Fitting a nanobody to the helices and loops of NinG

The target is the NinG protein from Flavobacteriaceae, possibly just one domain of it. The site mixes greasy helical side chains with charged groups and exposed loop backbone, so a binder has to cover hydrocarbon without stranding polar atoms that would otherwise bond to water.

Target sequence: MIEPKPKPCKGTGQAKGYGCGKITKYRVYGLGKMCCYANWLLTSENGKIKLAKAELKATKERRELEAVKEEKKQRNGLASLLKSVRDVCHKYIRLRDIGKPCISCGEPYHKDHQAGHFYKAELFSSIKFNEDNIHGQCVQCNIRRKGNESEYRVRLPNRIGKERFENLNEIAALDKQINHKWDREELKRIRNYYNQKLKEL

Starting nanobody (VHH): QVQLVQSGGGLVQAGGSLRLSCAASVRYFLIYRFGWYRQAPGKQRELVADINHSNIIYYADSGKGRFTISRDNAKNTVYLQMNRLKPEDTAVYYCHAKLRRNAKDEAWGQGTQVTVSS

All structures and outcomes here are computed from models of the interface, not measured. Numbering is sequential along each chain rather than by an antibody scheme, and every residue named above 118 belongs to the target. Each variant mutates the nanobody's parent sequence, meaning the best design so far, and is compared with it.

What does Tyr28Asp/Ser54Phe do? Tyr28 in CDR1 rests against target Leu174 and Gln177, while Ser54 in CDR2 hydrogen-bonds to target Asn130. Result: the variant ranks far lower. Asp28 keeps only Leu174, and Phe54 meets Phe129 and Asn130 without the hydrogen bond. A charge beside leucine and a lost polar partner could both be costly.

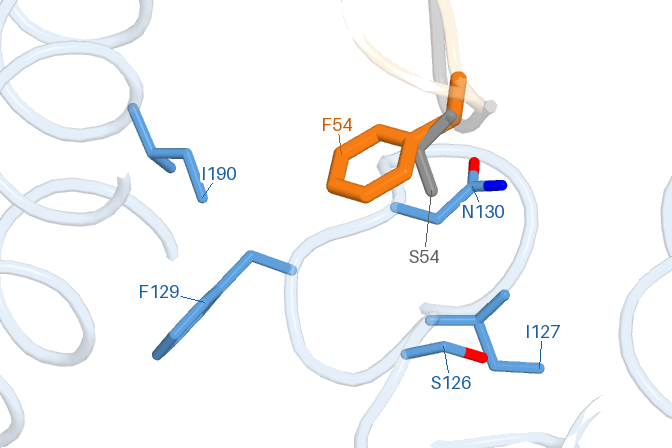
Ser54Phe near target Phe129 and Asn130, with the old side chain gray, the new one orange and target residues blue. Only one of the repeated predictions is pictured each time, with dashes for its possible hydrogen bonds; the text follows the consensus of the predictions, so the two can differ.

How does Ser54Asn/Tyr58His fare? Ser54 bonds to target Asn130, and Tyr58 lies against target Arg189. Result: it is superior by the score and becomes the parent sequence. Asn54 keeps Asn130 and adds a hydrogen bond to the Ser126 backbone, while His58 stays on Arg189. The amide's extra bond is a plausible cause, though the mutations are not tested separately.

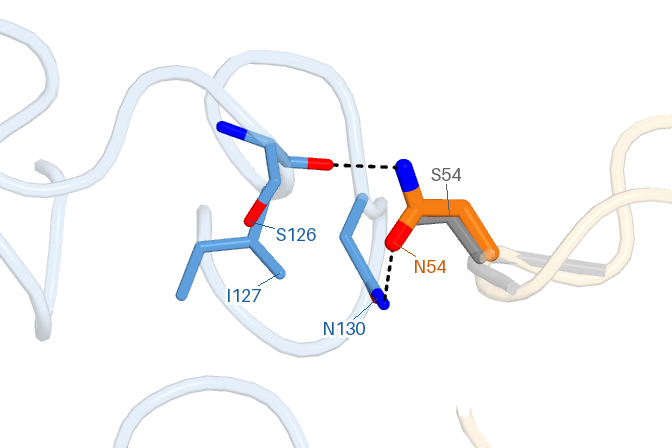
Ser54Asn with target Ser126, Ile127 and Asn130.

What about Tyr28His/Arg100Lys? Tyr28 touches target Leu174, and Arg100 in CDR3 bonds to the backbone of target Gln177. Result: the ranking is essentially unchanged, and the parent stays. His28 keeps Leu174, while Lys100 switches to the Lys181 backbone and forms salt bridges with Asp183 and Glu186. Exposed ion pairs may barely repay the cost of shedding water.

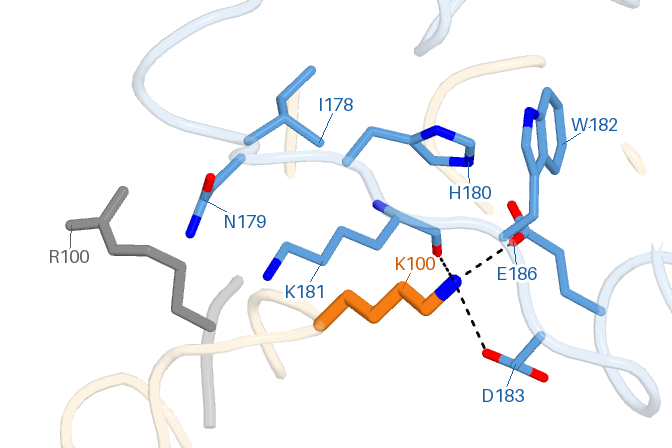
Arg100Lys with target Lys181, Asp183 and Glu186.

What follows from Ile31Leu/His53Leu/Ile56Met? Ile31 sits against target Ile171, Leu174 and Ile178. His53 bonds to the Ser126 backbone and touches Ile178, and Ile56 covers Ile190 and Tyr193. Result: the modelled interface deteriorates. Leu31 keeps its partners and Met56 adds Phe129, but Leu53 shifts to Ile171. Leucine cannot make the backbone hydrogen bond, which may outweigh the added packing.

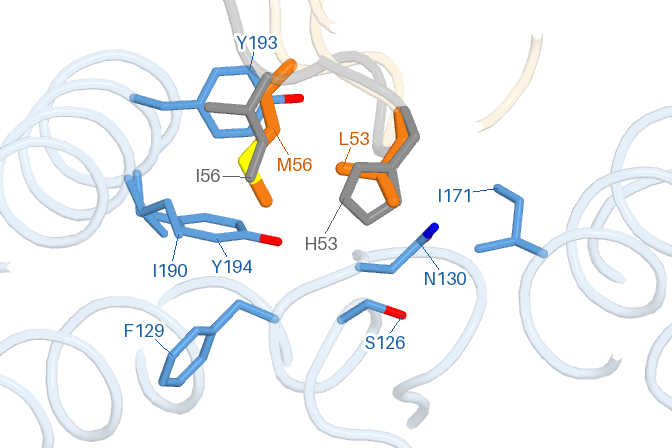
Ile56Met and His53Leu among target Ser126, Phe129, Ile171, Ile190 and Tyr193.

How does Ile31Val/Arg33Gly compare? Ile31 occupies the target's Ile171, Leu174 and Ile178 patch, and Arg33 sits near the like charge of target Arg189. Result: this pair ranks lower. Val31 keeps the same neighbors, Gly33 makes no lasting contact, and binder His53 loses Ile178. Any relief from repulsion may be outweighed by thinner packing or by glycine's flexibility.

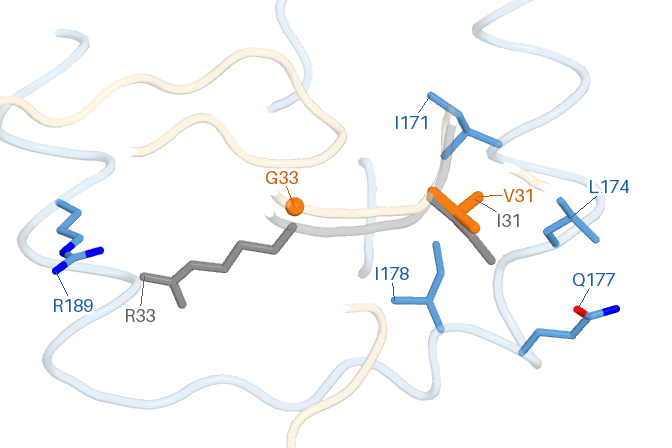
Ile31Val and Arg33Gly with target Ile171, Leu174, Ile178 and Arg189.

What happens with Tyr28His/Ile57Asp/His58Tyr? Tyr28 touches target Leu174, Ile57 grazes Tyr193, and His58 leans on Arg189. Result: the combination is predicted to stabilize the complex and becomes the parent sequence. Each new residue keeps its predecessor's partner, so the contacts do not explain the gain. Tyr28His also appeared in a neutral variant, hinting that position 57 or 58 contributes.

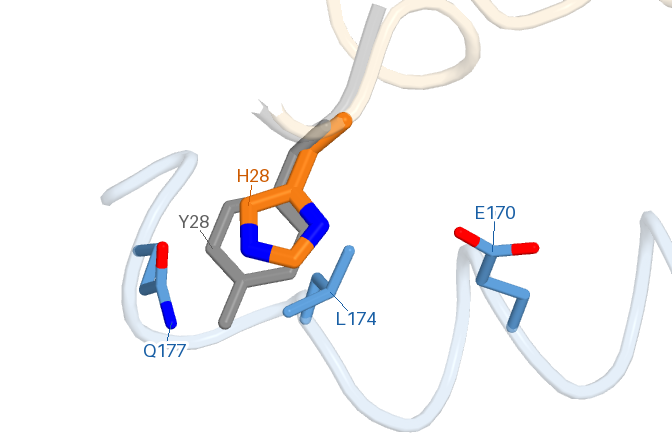
Tyr28His beside target Glu170, Leu174 and Gln177.

Where does Ile31Asn/Asp57Arg land? Ile31 now contacts target Leu174 and Ile178, and Asp57 skims Tyr193. Result: it is inferior by the score. Asn31 trades Ile178 for Ile171, Arg57 remains peripheral, and binder His28 loses Leu174. Although binder Arg100 gains hydrogen bonds to Ser126 and the Ile171 backbone, an amide probably suits this greasy patch poorly.

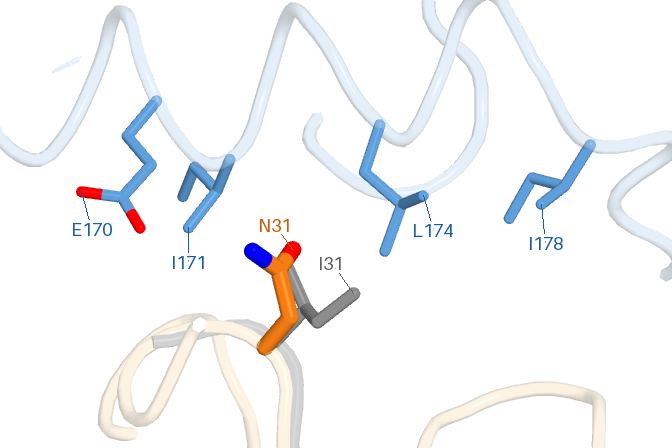
Ile31Asn with target Ile171, Leu174 and Ile178.

What is the effect of Asn52Thr/His53Phe? Asn52 has no stable target contact, while His53 bonds to the target's Ser126 backbone and touches Ile178. Result: the design ranks lower. Thr52 also stays clear of the target, and Phe53 fits against Ser126, Ile171 and Ile178. Its ring lacks histidine's nitrogens, so the missing hydrogen bond is again a suspect.

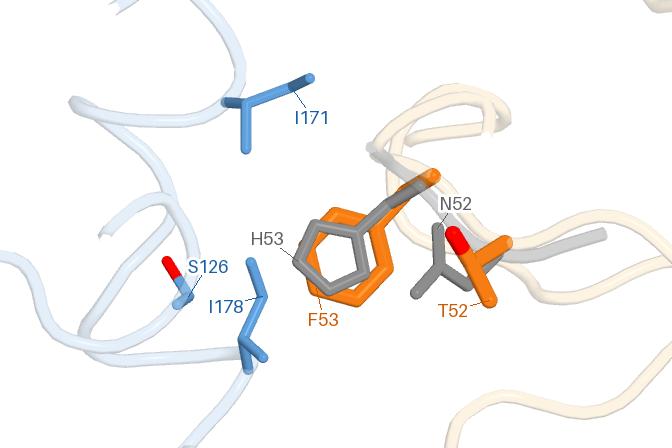
His53Phe and Asn52Thr, shown with target Ser126, Ile171 and Ile178.

What does Asp57Ile/Tyr58Glu bring? Asp57 brushes target Tyr193, and Tyr58 lies along Arg189. Result: the change is predicted to destabilize the complex. Glu58 forms a salt bridge with Arg189, Ile57 makes only glancing contacts, and the backbone of binder Asn55 bonds to Tyr193. Arginine's flat, charged end may prefer an aromatic neighbor, although losing Asp57 could also matter.

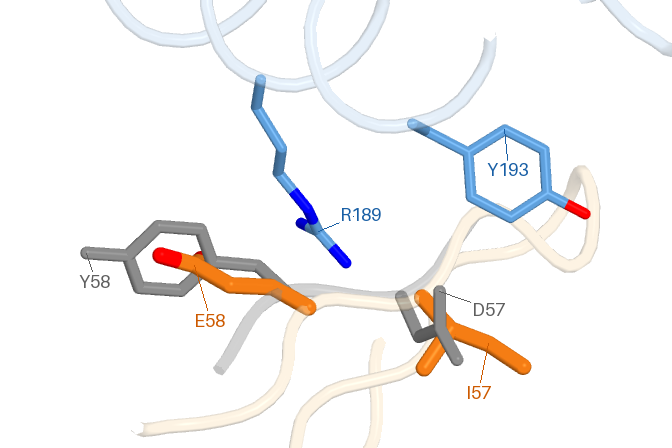
Tyr58Glu and Asp57Ile with target Arg189 and Tyr193.

How does His53Phe/Ile56Phe/Arg101Gly perform? His53 contacts target Ser126 and Ile178, Ile56 covers Ile190 and Tyr193, and Arg101 forms a salt bridge with Asp183. Result: the score finds it inferior. Phe56 extends to Phe129 and Tyr194, but Phe53 drops the Ser126 hydrogen bond and Gly101 loses touch with the target. Broader aromatic packing apparently does not cover those polar losses.

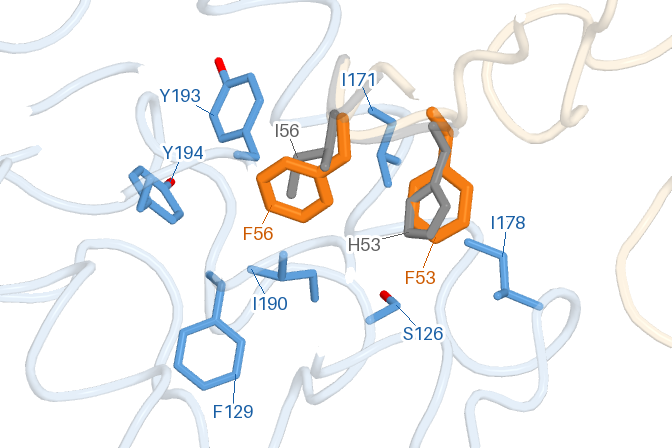
Ile56Phe and His53Phe among target Ser126, Phe129, Ile178, Ile190, Tyr193 and Tyr194.

What comes of Leu30Phe/Ile31Tyr/Asn54Lys? Leu30 rests on target Asn167 and Glu170, Ile31 on Leu174 and Ile178, and Asn54 bonds to Ser126 and Asn130. Result: the variant ranks far lower. The model cannot place the nanobody reliably, so no new contacts can be trusted. The larger side chains may crowd the site, but none can be singled out.

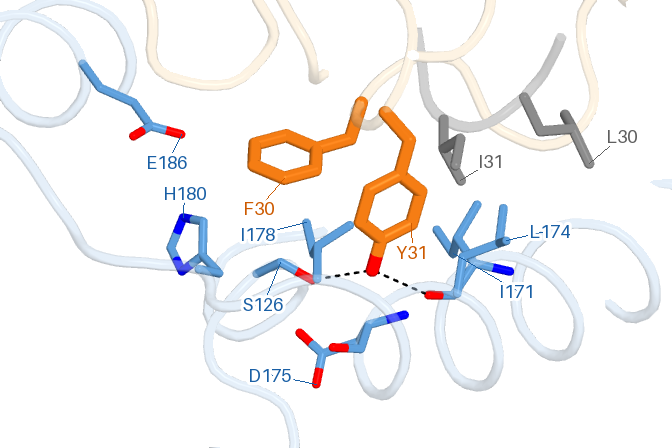
Ile31Tyr and Leu30Phe, drawn with target Ile171, Leu174 and Ile178.

And Lys98Leu/Arg100Lys? Lys98 has no persistent target contact, and Arg100 bonds to the target's Gln177 backbone. Result: the score is about level, and the parent is kept. Leu98 makes no steady contact either, Lys100 only grazes Gln177, and binder Leu30 picks up Ile171. With lysine neutral in different arrangements, Arg100's hydrogen bond looks dispensable.

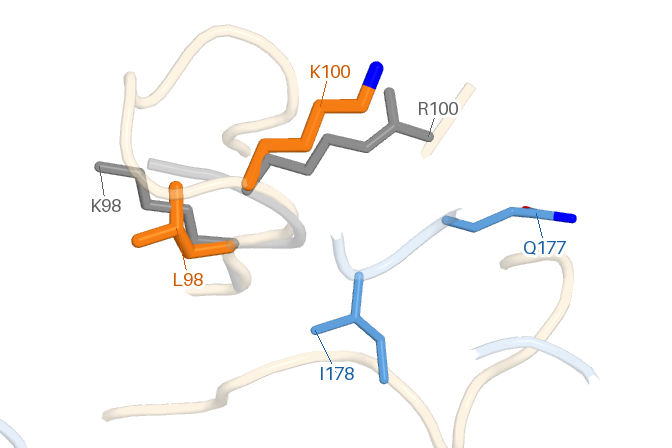
Arg100Lys and Lys98Leu, shown with target Gln177 and Ile178.

How does His28Tyr/His53Ser/Asn54Asp turn out? His28 touches target Leu174, His53 and Asn54 both bond to the Ser126 backbone, and they also contact Ile178 and Asn130, respectively. Result: the modelled interface deteriorates sharply. Tyr28 keeps Leu174 and Asp54 keeps Asn130, but Ser53 merely brushes Ile171. Neither CDR2 residue now bonds to Ser126, a likely cost even though binder Arg100 reaches that backbone and pairs with Glu186.

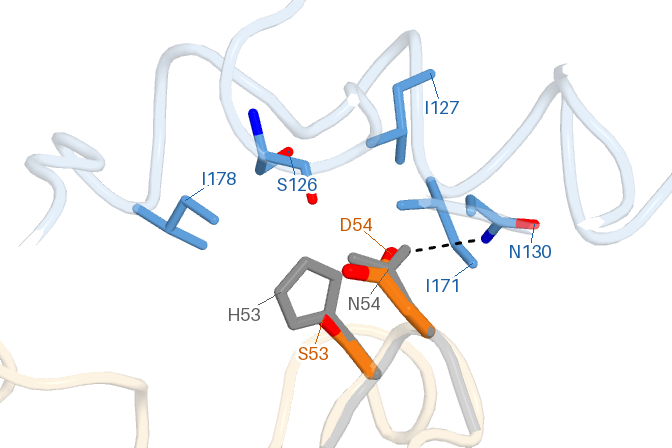
Asn54Asp and His53Ser with target Ser126, Asn130, Ile171 and Ile178.

What does His28Leu/Leu30Asn/Asp50Gln change? His28 sits on target Leu174, Leu30 on Asn167 and Glu170, and Asp50 in CDR2 forms a salt bridge with Arg189. Result: it is markedly inferior by the score. Leu28 makes only faint contact, Asn30 hydrogen-bonds to Asn167 and Glu170, and Gln50 keeps a hydrogen bond to Arg189 without the charge. The new polar bonds probably cannot replace the lost packing and ion pair.

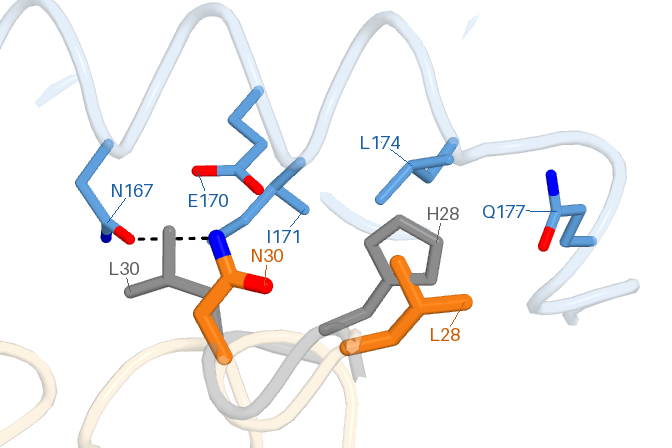
Leu30Asn and His28Leu with target Asn167, Glu170, Leu174 and Gln177.

How about His53Gln/Tyr58Leu? His53 contacts the target's Ser126 backbone and Ile178, while Tyr58 lies against Arg189. Result: the pair ranks lower. Gln53 preserves the hydrogen bond but loses Ile178, and Leu58 still touches Arg189. Position 53 may need packing as well as bonding, or position 58 may miss its ring.

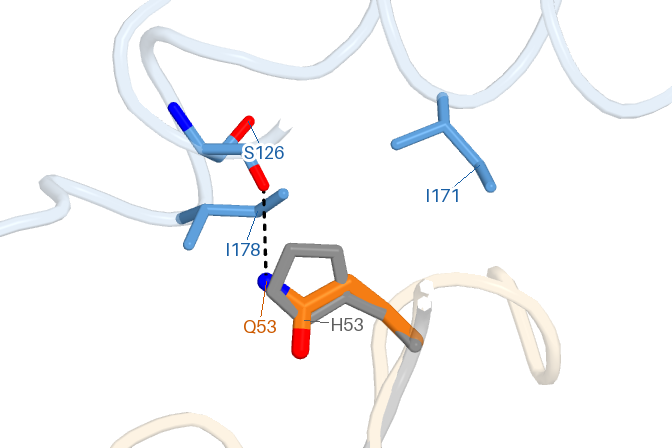
His53Gln with target Ser126, Ile171 and Ile178.

What does Asn54Tyr/Arg101Tyr do? Asn54 bonds to target Ser126 and Asn130, and Arg101 pairs with Asp183. Result: these mutations are predicted to destabilize the complex. Tyr54 leans on Phe129 and Asn130 without either hydrogen bond. Tyr101 gives up the salt bridge to contact Ile178, His180 and Lys181 and bond to Glu186. The rings seem a poor exchange for well-matched polar groups.

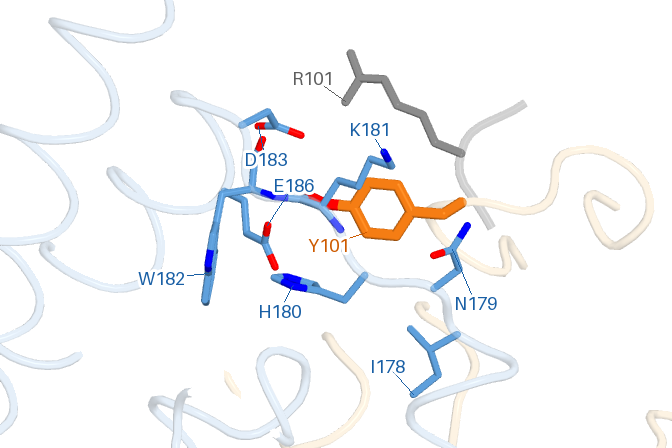
Arg101Tyr with target Ile178, His180, Lys181, Asp183 and Glu186.

The best design overall carries Tyr28His/Ser54Asn/Ile57Asp, with position 58 back at tyrosine. It ranks higher than the start, and its interface is confidently predicted.

Final sequence: QVQLVQSGGGLVQAGGSLRLSCAASVRHFLIYRFGWYRQAPGKQRELVADINHNNIDYYADSGKGRFTISRDNAKNTVYLQMNRLKPEDTAVYYCHAKLRRNAKDEAWGQGTQVTVSS

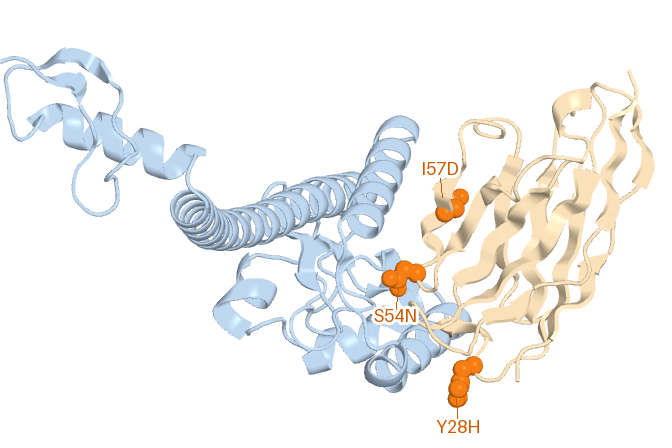
The whole final complex, with the target pale blue, the binder pale orange and side chains that differ from the start as orange spheres.

Because mutations came in groups, the preferences at each position are inferences. The predictions favor compact polar side chains facing the target's Ser126 and Asn130 loop: Asn54 to bond with both, and His53 to bond with Ser126 while covering Ile178. Along the helices, they favor aliphatic residues, with Leu30 on target Asn167 and Glu170, Ile31 on Leu174 and Ile178, and Ile56 on Ile190 and Tyr193, plus a ring at 28 beside Leu174. Target Arg189 appears best served by acidic Asp50 and an aromatic residue at 58, and target Asp183 by basic Arg101. Positions 98 and 100 look more tolerant.

The predictions argue against bulky residues at 54, purely hydrophobic ones at 53, a smaller or polar residue at 31, and giving up existing hydrogen bonds or salt bridges just to touch more surface.